# Reading a minibinder's interface with a response regulator

The target is a response regulator transcription factor from Actinomycetes, possibly a single domain of it.

Target sequence: MEHLDSGGGLGLSTRDLAVLGMLASGADIAQIASALNYSGRTIKNIIHGITNTLGVNNRTQAVAYVVRAGLL

The starting design is a 77-residue helical minibinder: PMSFIDIIKKLLRKYGKYPKLKKVIKKYLPLLEKNKNSIEAQADIMIAFFDELQALAKKDPEIAELLKQIEAVFDSQ

All structures and binding changes here come from a computational model that judges predicted interfaces, and none is measured.

The binder's helix 3 lays Ile39, Ala43, Ile47 and Phe50 along the target helix that runs through Thr60, Ala64 and Arg68. Phe4 and Ile7 join from helix 1, while Phe74 and Asp75 of helix 4 meet the target around Asn58 and Arg59. Each variant is compared with the baseline, the best design so far.

## Helix 4 and the tail

For predicted binding, is the Gln77 to Glu variant an upgrade or a downgrade?

Result: Neither; a sideways move. Gln77 only grazes the target's Asp28 and Arg59. Glu77 hydrogen-bonds to Arg59 through its backbone, but this brings no clear gain, so Gln77 stays.

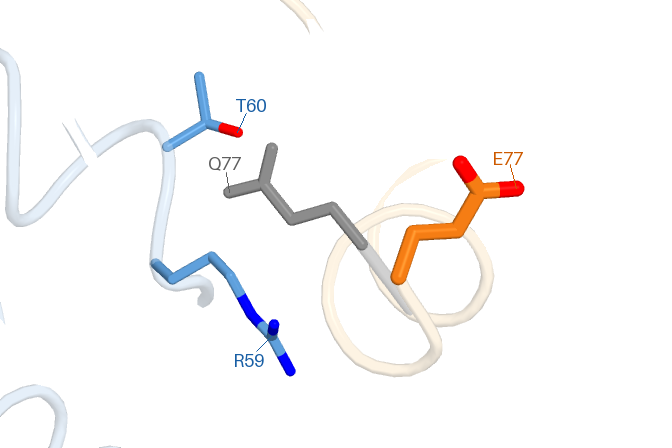
Gln77 to Glu near target Arg59 and Thr60, with the old side chain gray, the new one orange and target residues blue. The close-ups each come from a single predicted structure, whose polar contacts are dashed; the description keeps to bonds found in a majority of the models.

Where does the Phe74 to Tyr variant land relative to the baseline?

Result: Below it in predicted binding. Phe74 rests on the target's Asn58, and its backbone bonds to Thr60. Tyrosine leaves the pose uncertain, perhaps because the longer side chain fits poorly here.

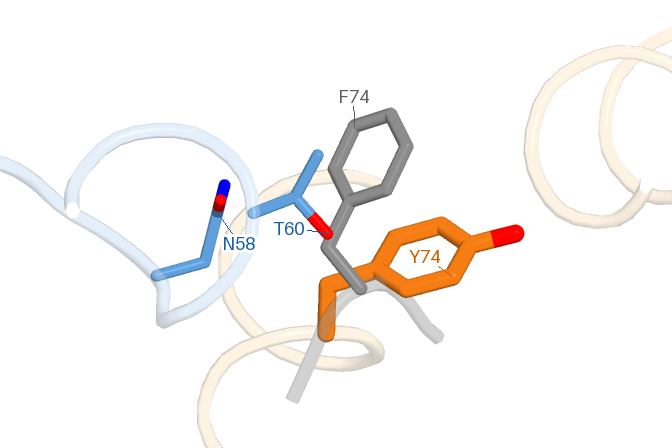
Phe74 to Tyr beside target Asn58 and Thr60.

If Glu71 to Leu were the only difference from the baseline, would predicted binding remain the same?

Result: No, it would decrease. Glu71 just brushes the target's Asn57 and Asn58, and the variant has no reliable placement. Leucine's side chain cannot hydrogen-bond, which may suit these polar neighbors badly.

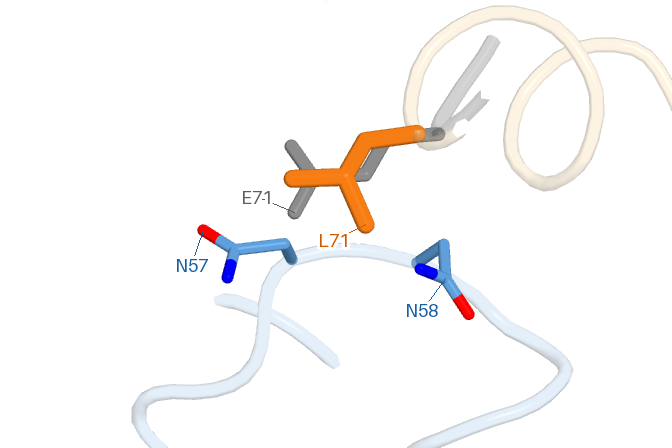
Glu71 to Leu beside target Asn57 and Asn58.

Does Phe74 to Asp leave predicted binding unchanged?

Result: No, it goes up, and this variant becomes the baseline. Asp74 still rests on the target's Asn58, but also hydrogen-bonds to Asn58, Thr60 and the backbone of Arg59 and Thr60. A short carboxylate probably caps the start of the target helix, where backbone NH groups lack partners. Elsewhere, the binder's Glu71 gains a bond to Gln61, while its Phe50 slips off Thr60.

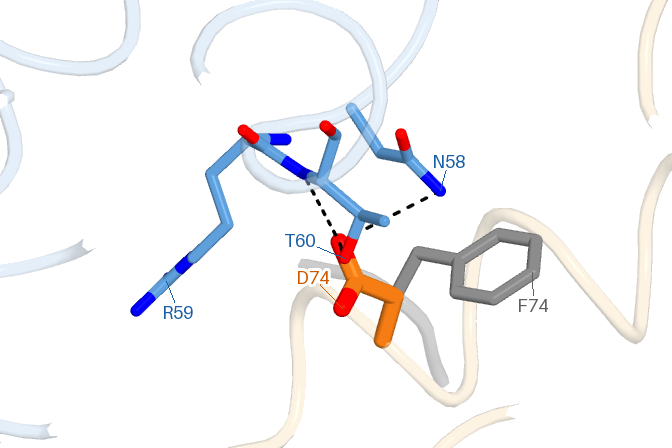
Phe74 to Asp with target Asn58, Arg59 and Thr60.

## Helix 3 and its neighbors

A colleague expects Phe50 to Leu with Glu71 to Gln to bind more poorly than the baseline. Does the prediction agree?

Result: Yes, and by a wide margin. In the baseline, Phe50 lies against the target's Gln61, and Glu71 bonds to Asn57 and Gln61. The variant has no dependable pose, and this pair alone cannot show which edit is responsible.

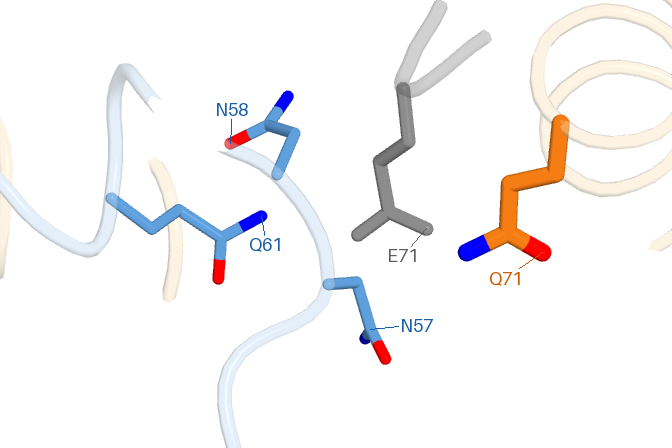
Glu71 to Gln near target Asn57, Asn58 and Gln61, with the variant overlaid on the baseline's pose.

Determine whether predicted binding rises after Met2 to Glu with Glu40 to Met.

Result: No, it stays about flat, and neither edit is kept. Met40 settles against the target's Val67 and Arg68, where Glu40 only skimmed Val67. Glu2 loses methionine's faint touch on Gly26. The effects may cancel, or both may be small.

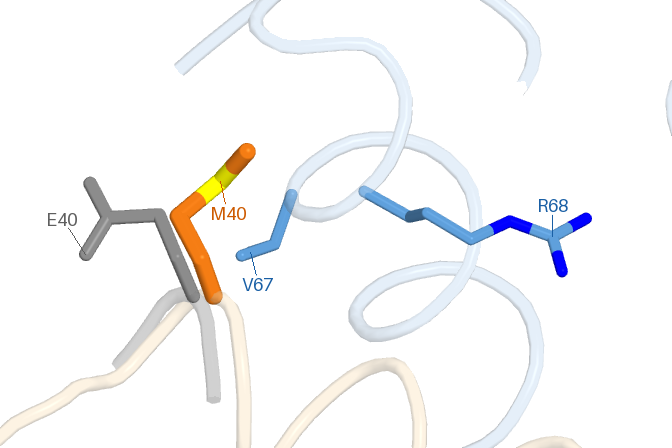
Glu40 to Met beside target Val67 and Arg68.

Is Met46 to Ile a predicted upgrade or downgrade?

Result: An upgrade, and the new baseline. Met46 hardly reaches the target's Thr60 and Ala64, whereas Ile46 sits against Ala64. The compact, branched side chain probably fits that small methyl group better. The binder's Met2 also picks up Ala24 and Val63, though its Asp75 loses a backbone bond to Arg59.

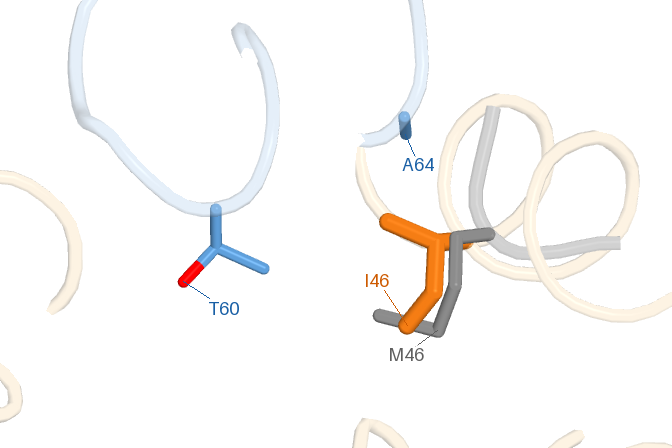
Met46 to Ile near target Thr60 and Ala64.

Where does Asp75 to Trp with Ser76 to Val land against the baseline?

Result: Below it in the model. Trp75, like Asp75 in this baseline, makes only glancing contact with the target. Unlike serine, Val76 rests on the target's Asn58 and makes backbone bonds to Arg59 and Thr60. The binder's Phe50 regains Thr60, but its Glu71 loses Gln61. These mixed changes do not readily explain the decline.

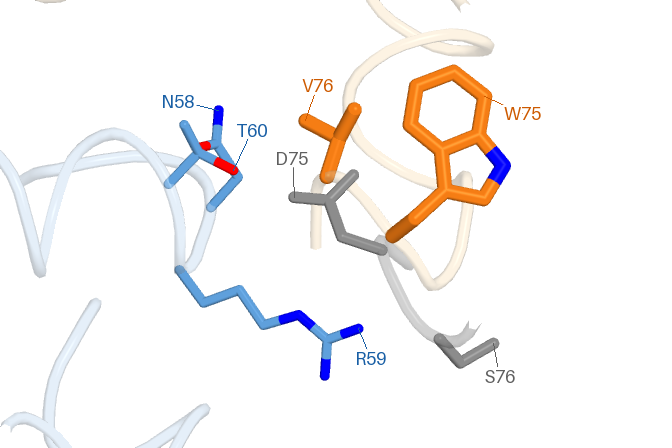
Asp75 to Trp and Ser76 to Val near target Asn58, Arg59 and Thr60.

With Phe50 to Leu as the only difference, would predicted binding hold steady?

Result: No, it would fall sharply. The model cannot place the variant with confidence. Leucine stays hydrophobic but lacks the broad ring that lies against the target's Gln61. This edit could by itself account for the earlier drop alongside Glu71 to Gln.

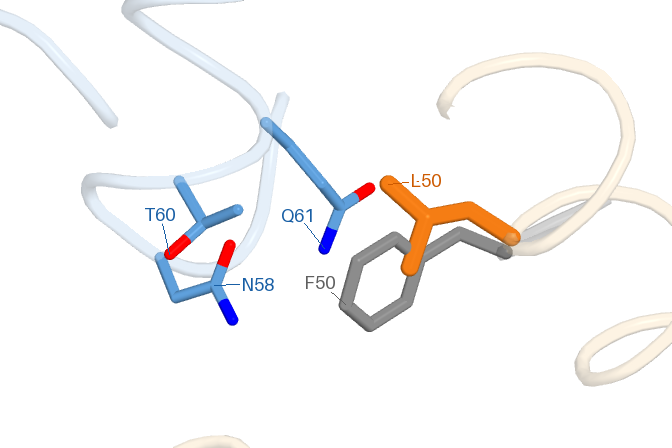
Phe50 to Leu near target Asn58, Thr60 and Gln61, with the variant overlaid on the baseline's pose.

Does Phe50 to Arg leave computed binding unchanged?

Result: No, it goes far down, again without a trustworthy pose. Arginine is long, but flexible and charged. Taken with leucine, this suggests that the surface at the target's Gln61 favors a flat aromatic ring.

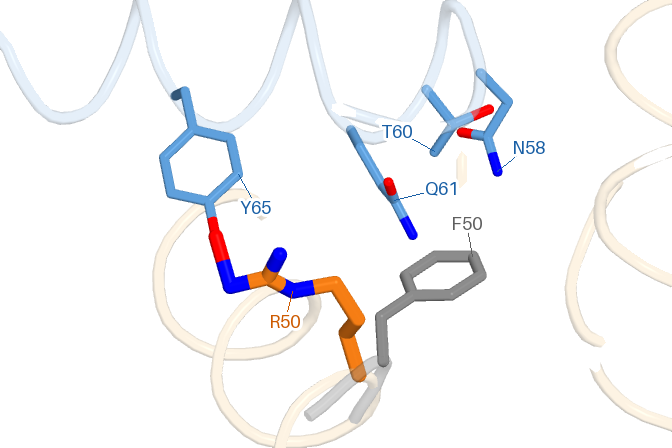
Phe50 to Arg among target Asn58, Thr60, Gln61 and Tyr65.

A colleague thinks Glu40 to Leu with Glu71 to Asn weakens binding. Is that what the model predicts?

Result: No, it predicts stronger binding, and both edits enter the baseline. Leu40 covers the target's Val67 and Arg68, a plausible home for a nonpolar side chain. The shorter Asn71 stays against Asn57 but trades bonds with Asn57 and Gln61 for one with Asn58. The binder's Phe4 and Phe50 broaden their packing, while its Met2 lets go. Neither edit can be credited alone.

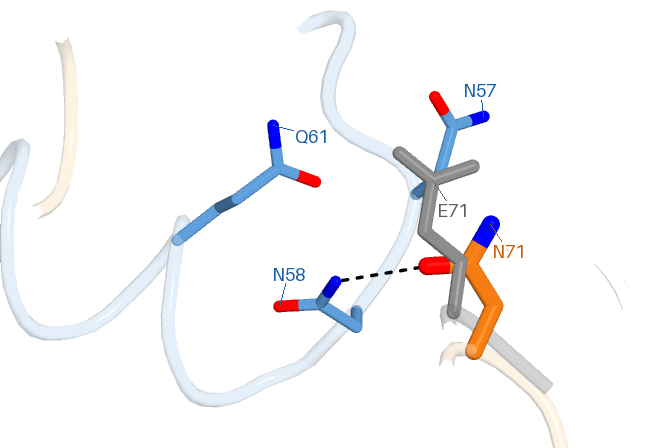
Glu71 to Asn with target Asn57, Asn58 and Gln61.

Determine whether modelled binding rises after Ile39 to Leu.

Result: No, it stays roughly level, so Ile39 remains. Both isomers rest on the target's Val67, which seems to accept either shape. The binder's Met2 returns to Ala24 and Val63 without evident benefit.

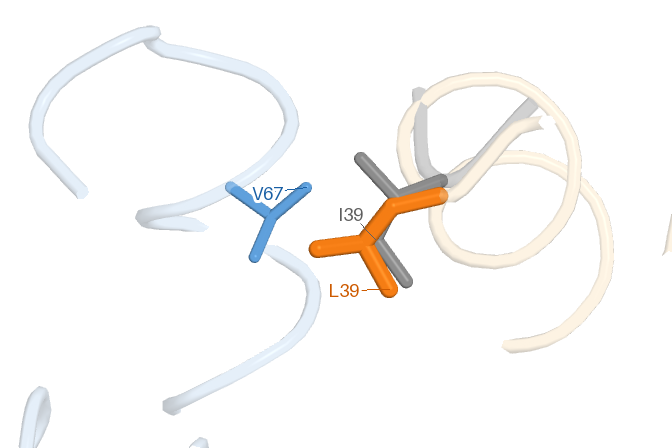
Ile39 to Leu beside target Val67.

Is Asp44 to Glu with Ile47 to Asn an upgrade or a downgrade in predicted binding?

Result: A large downgrade. Glu44 leans on the target's Arg68, which Asp44 scarcely reached. However, Ile47 nestled among Ala64, Tyr65 and Arg68, and polar Asn47 only skims them. The binder's Ile46 also loses Ala64, and its Phe4 loses Val63. Disrupted hydrophobic packing is the likely cause, though the edits are not tested separately.

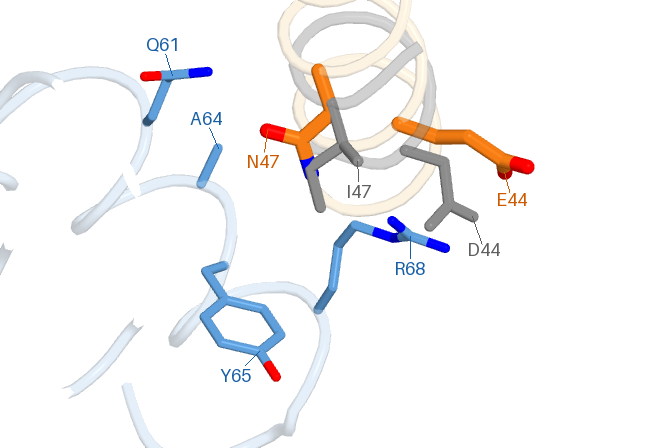
Ile47 to Asn and Asp44 to Glu near target Gln61, Ala64, Tyr65 and Arg68.

## Across helices 1, 3 and 4

Where does Phe4 to Tyr with Ser76 to Arg land relative to the baseline?

Result: Far below it in predicted binding. Tyr4 keeps the target's Thr60 and Ala64 and bonds to Ala64's backbone, but loses Val63. Arg76, like serine, only brushes Arg59. A hydroxyl in a nonpolar patch or a positive charge near Arg59 could be costly, and the pair leaves this unresolved.

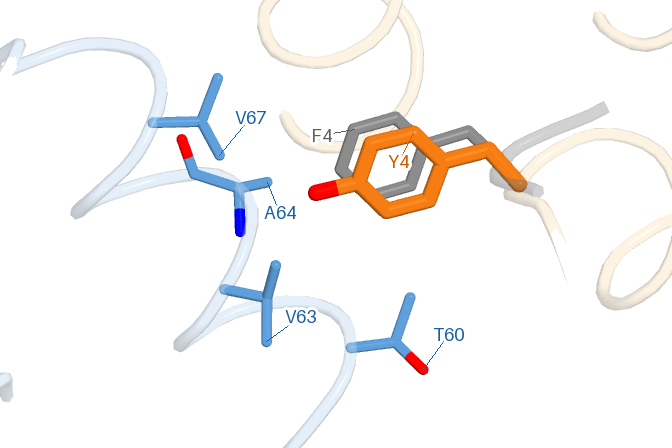
Phe4 to Tyr among target Thr60, Val63, Ala64 and Val67.

If Ile46 to Met and Asp75 to Arg were the only differences, would predicted binding stay the same?

Result: No, it would decrease. Met46 loosens the contact with the target's Ala64, consistent with isoleucine's earlier gain. Arg75 gives up the hydrogen bonds that Asp75 makes with Arg59 in this baseline, and brings like charges together. Both edits may contribute.

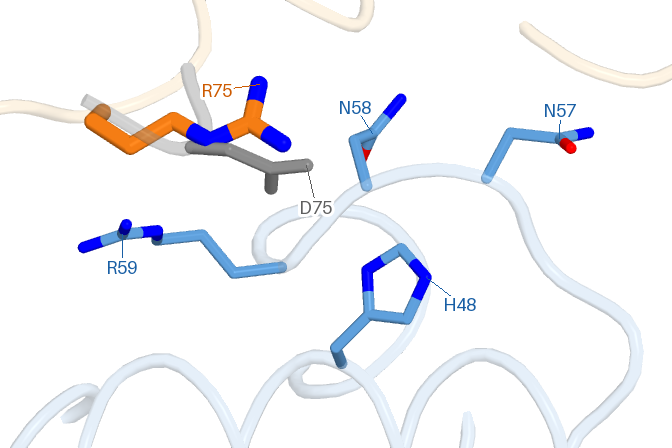
Asp75 to Arg near target His48, Asn57, Asn58 and Arg59.

Does Asn71 to Glu with Asp74 to Val leave predicted binding unchanged?

Result: No, it drops steeply. Glu71 stays against the target's Asn57 but lacks the bond to Asn58. Val74 loses aspartate's bonds to Arg59 and Thr60, and the binder's helix 1 sheds packing too. Since Glu71 served in earlier baselines, the lost helix cap is the likelier cause.

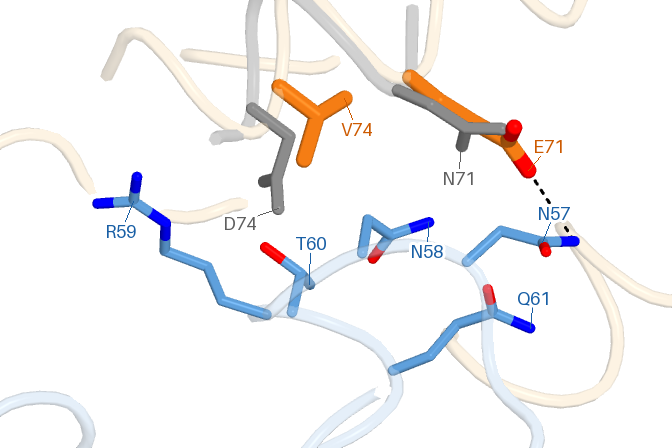
Asp74 to Val and Asn71 to Glu along target Asn57 to Gln61.

A colleague suspects that Ala43 to Met binds more poorly than the baseline. Does the model concur?

Result: Yes, it predicts much weaker binding and finds no convincing pose. Ala43 fits closely against the target's Ala64 and Val67, probably leaving no room for methionine.

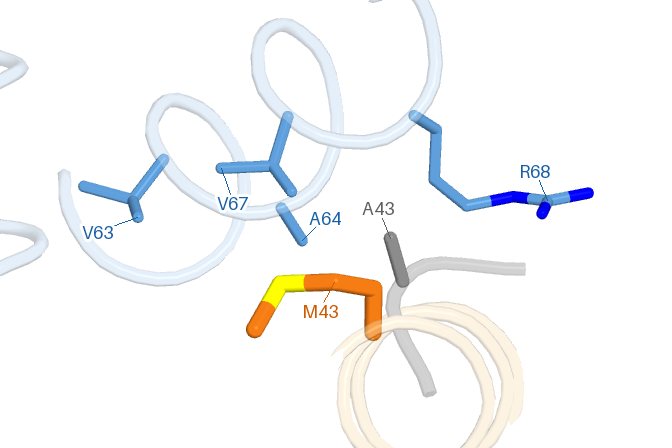
Ala43 to Met facing target Val63, Ala64, Val67 and Arg68.

## What the target favors

The best design carries Glu40 to Leu, Met46 to Ile, Glu71 to Asn and Phe74 to Asp. Its modelled interface is confident, and its predicted binding is far better than the starting design's.

Final sequence: PMSFIDIIKKLLRKYGKYPKLKKVIKKYLPLLEKNKNSILAQADIIIAFFDELQALAKKDPEIAELLKQINAVDDSQ

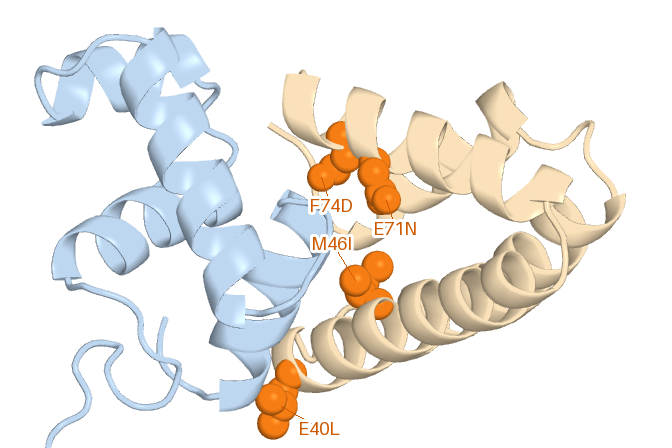
The final complex, with the target pale blue, the binder pale orange and side chains that differ from the start as orange spheres.

Along the target helix from Thr60 to Arg68, the predictions favor closely fitted nonpolar side chains on the binder: aromatic Phe50, small Ala43 and branched Ile46. Paired edits give more tentative support to Phe4, Leu40 and Ile47, while position 39 takes isoleucine or leucine.

Around the target's Asn57 to Thr60, they favor short polar side chains on the binder, most clearly Asp74, with Asn71 and Asp75 alongside.

They argue against bulk at binder position 43, leucine or arginine at 50, leucine at 71 and tyrosine at 74. A polar residue at 47, valine at 74 and tryptophan or arginine at 75 also look unfavorable, though each is seen only alongside another edit.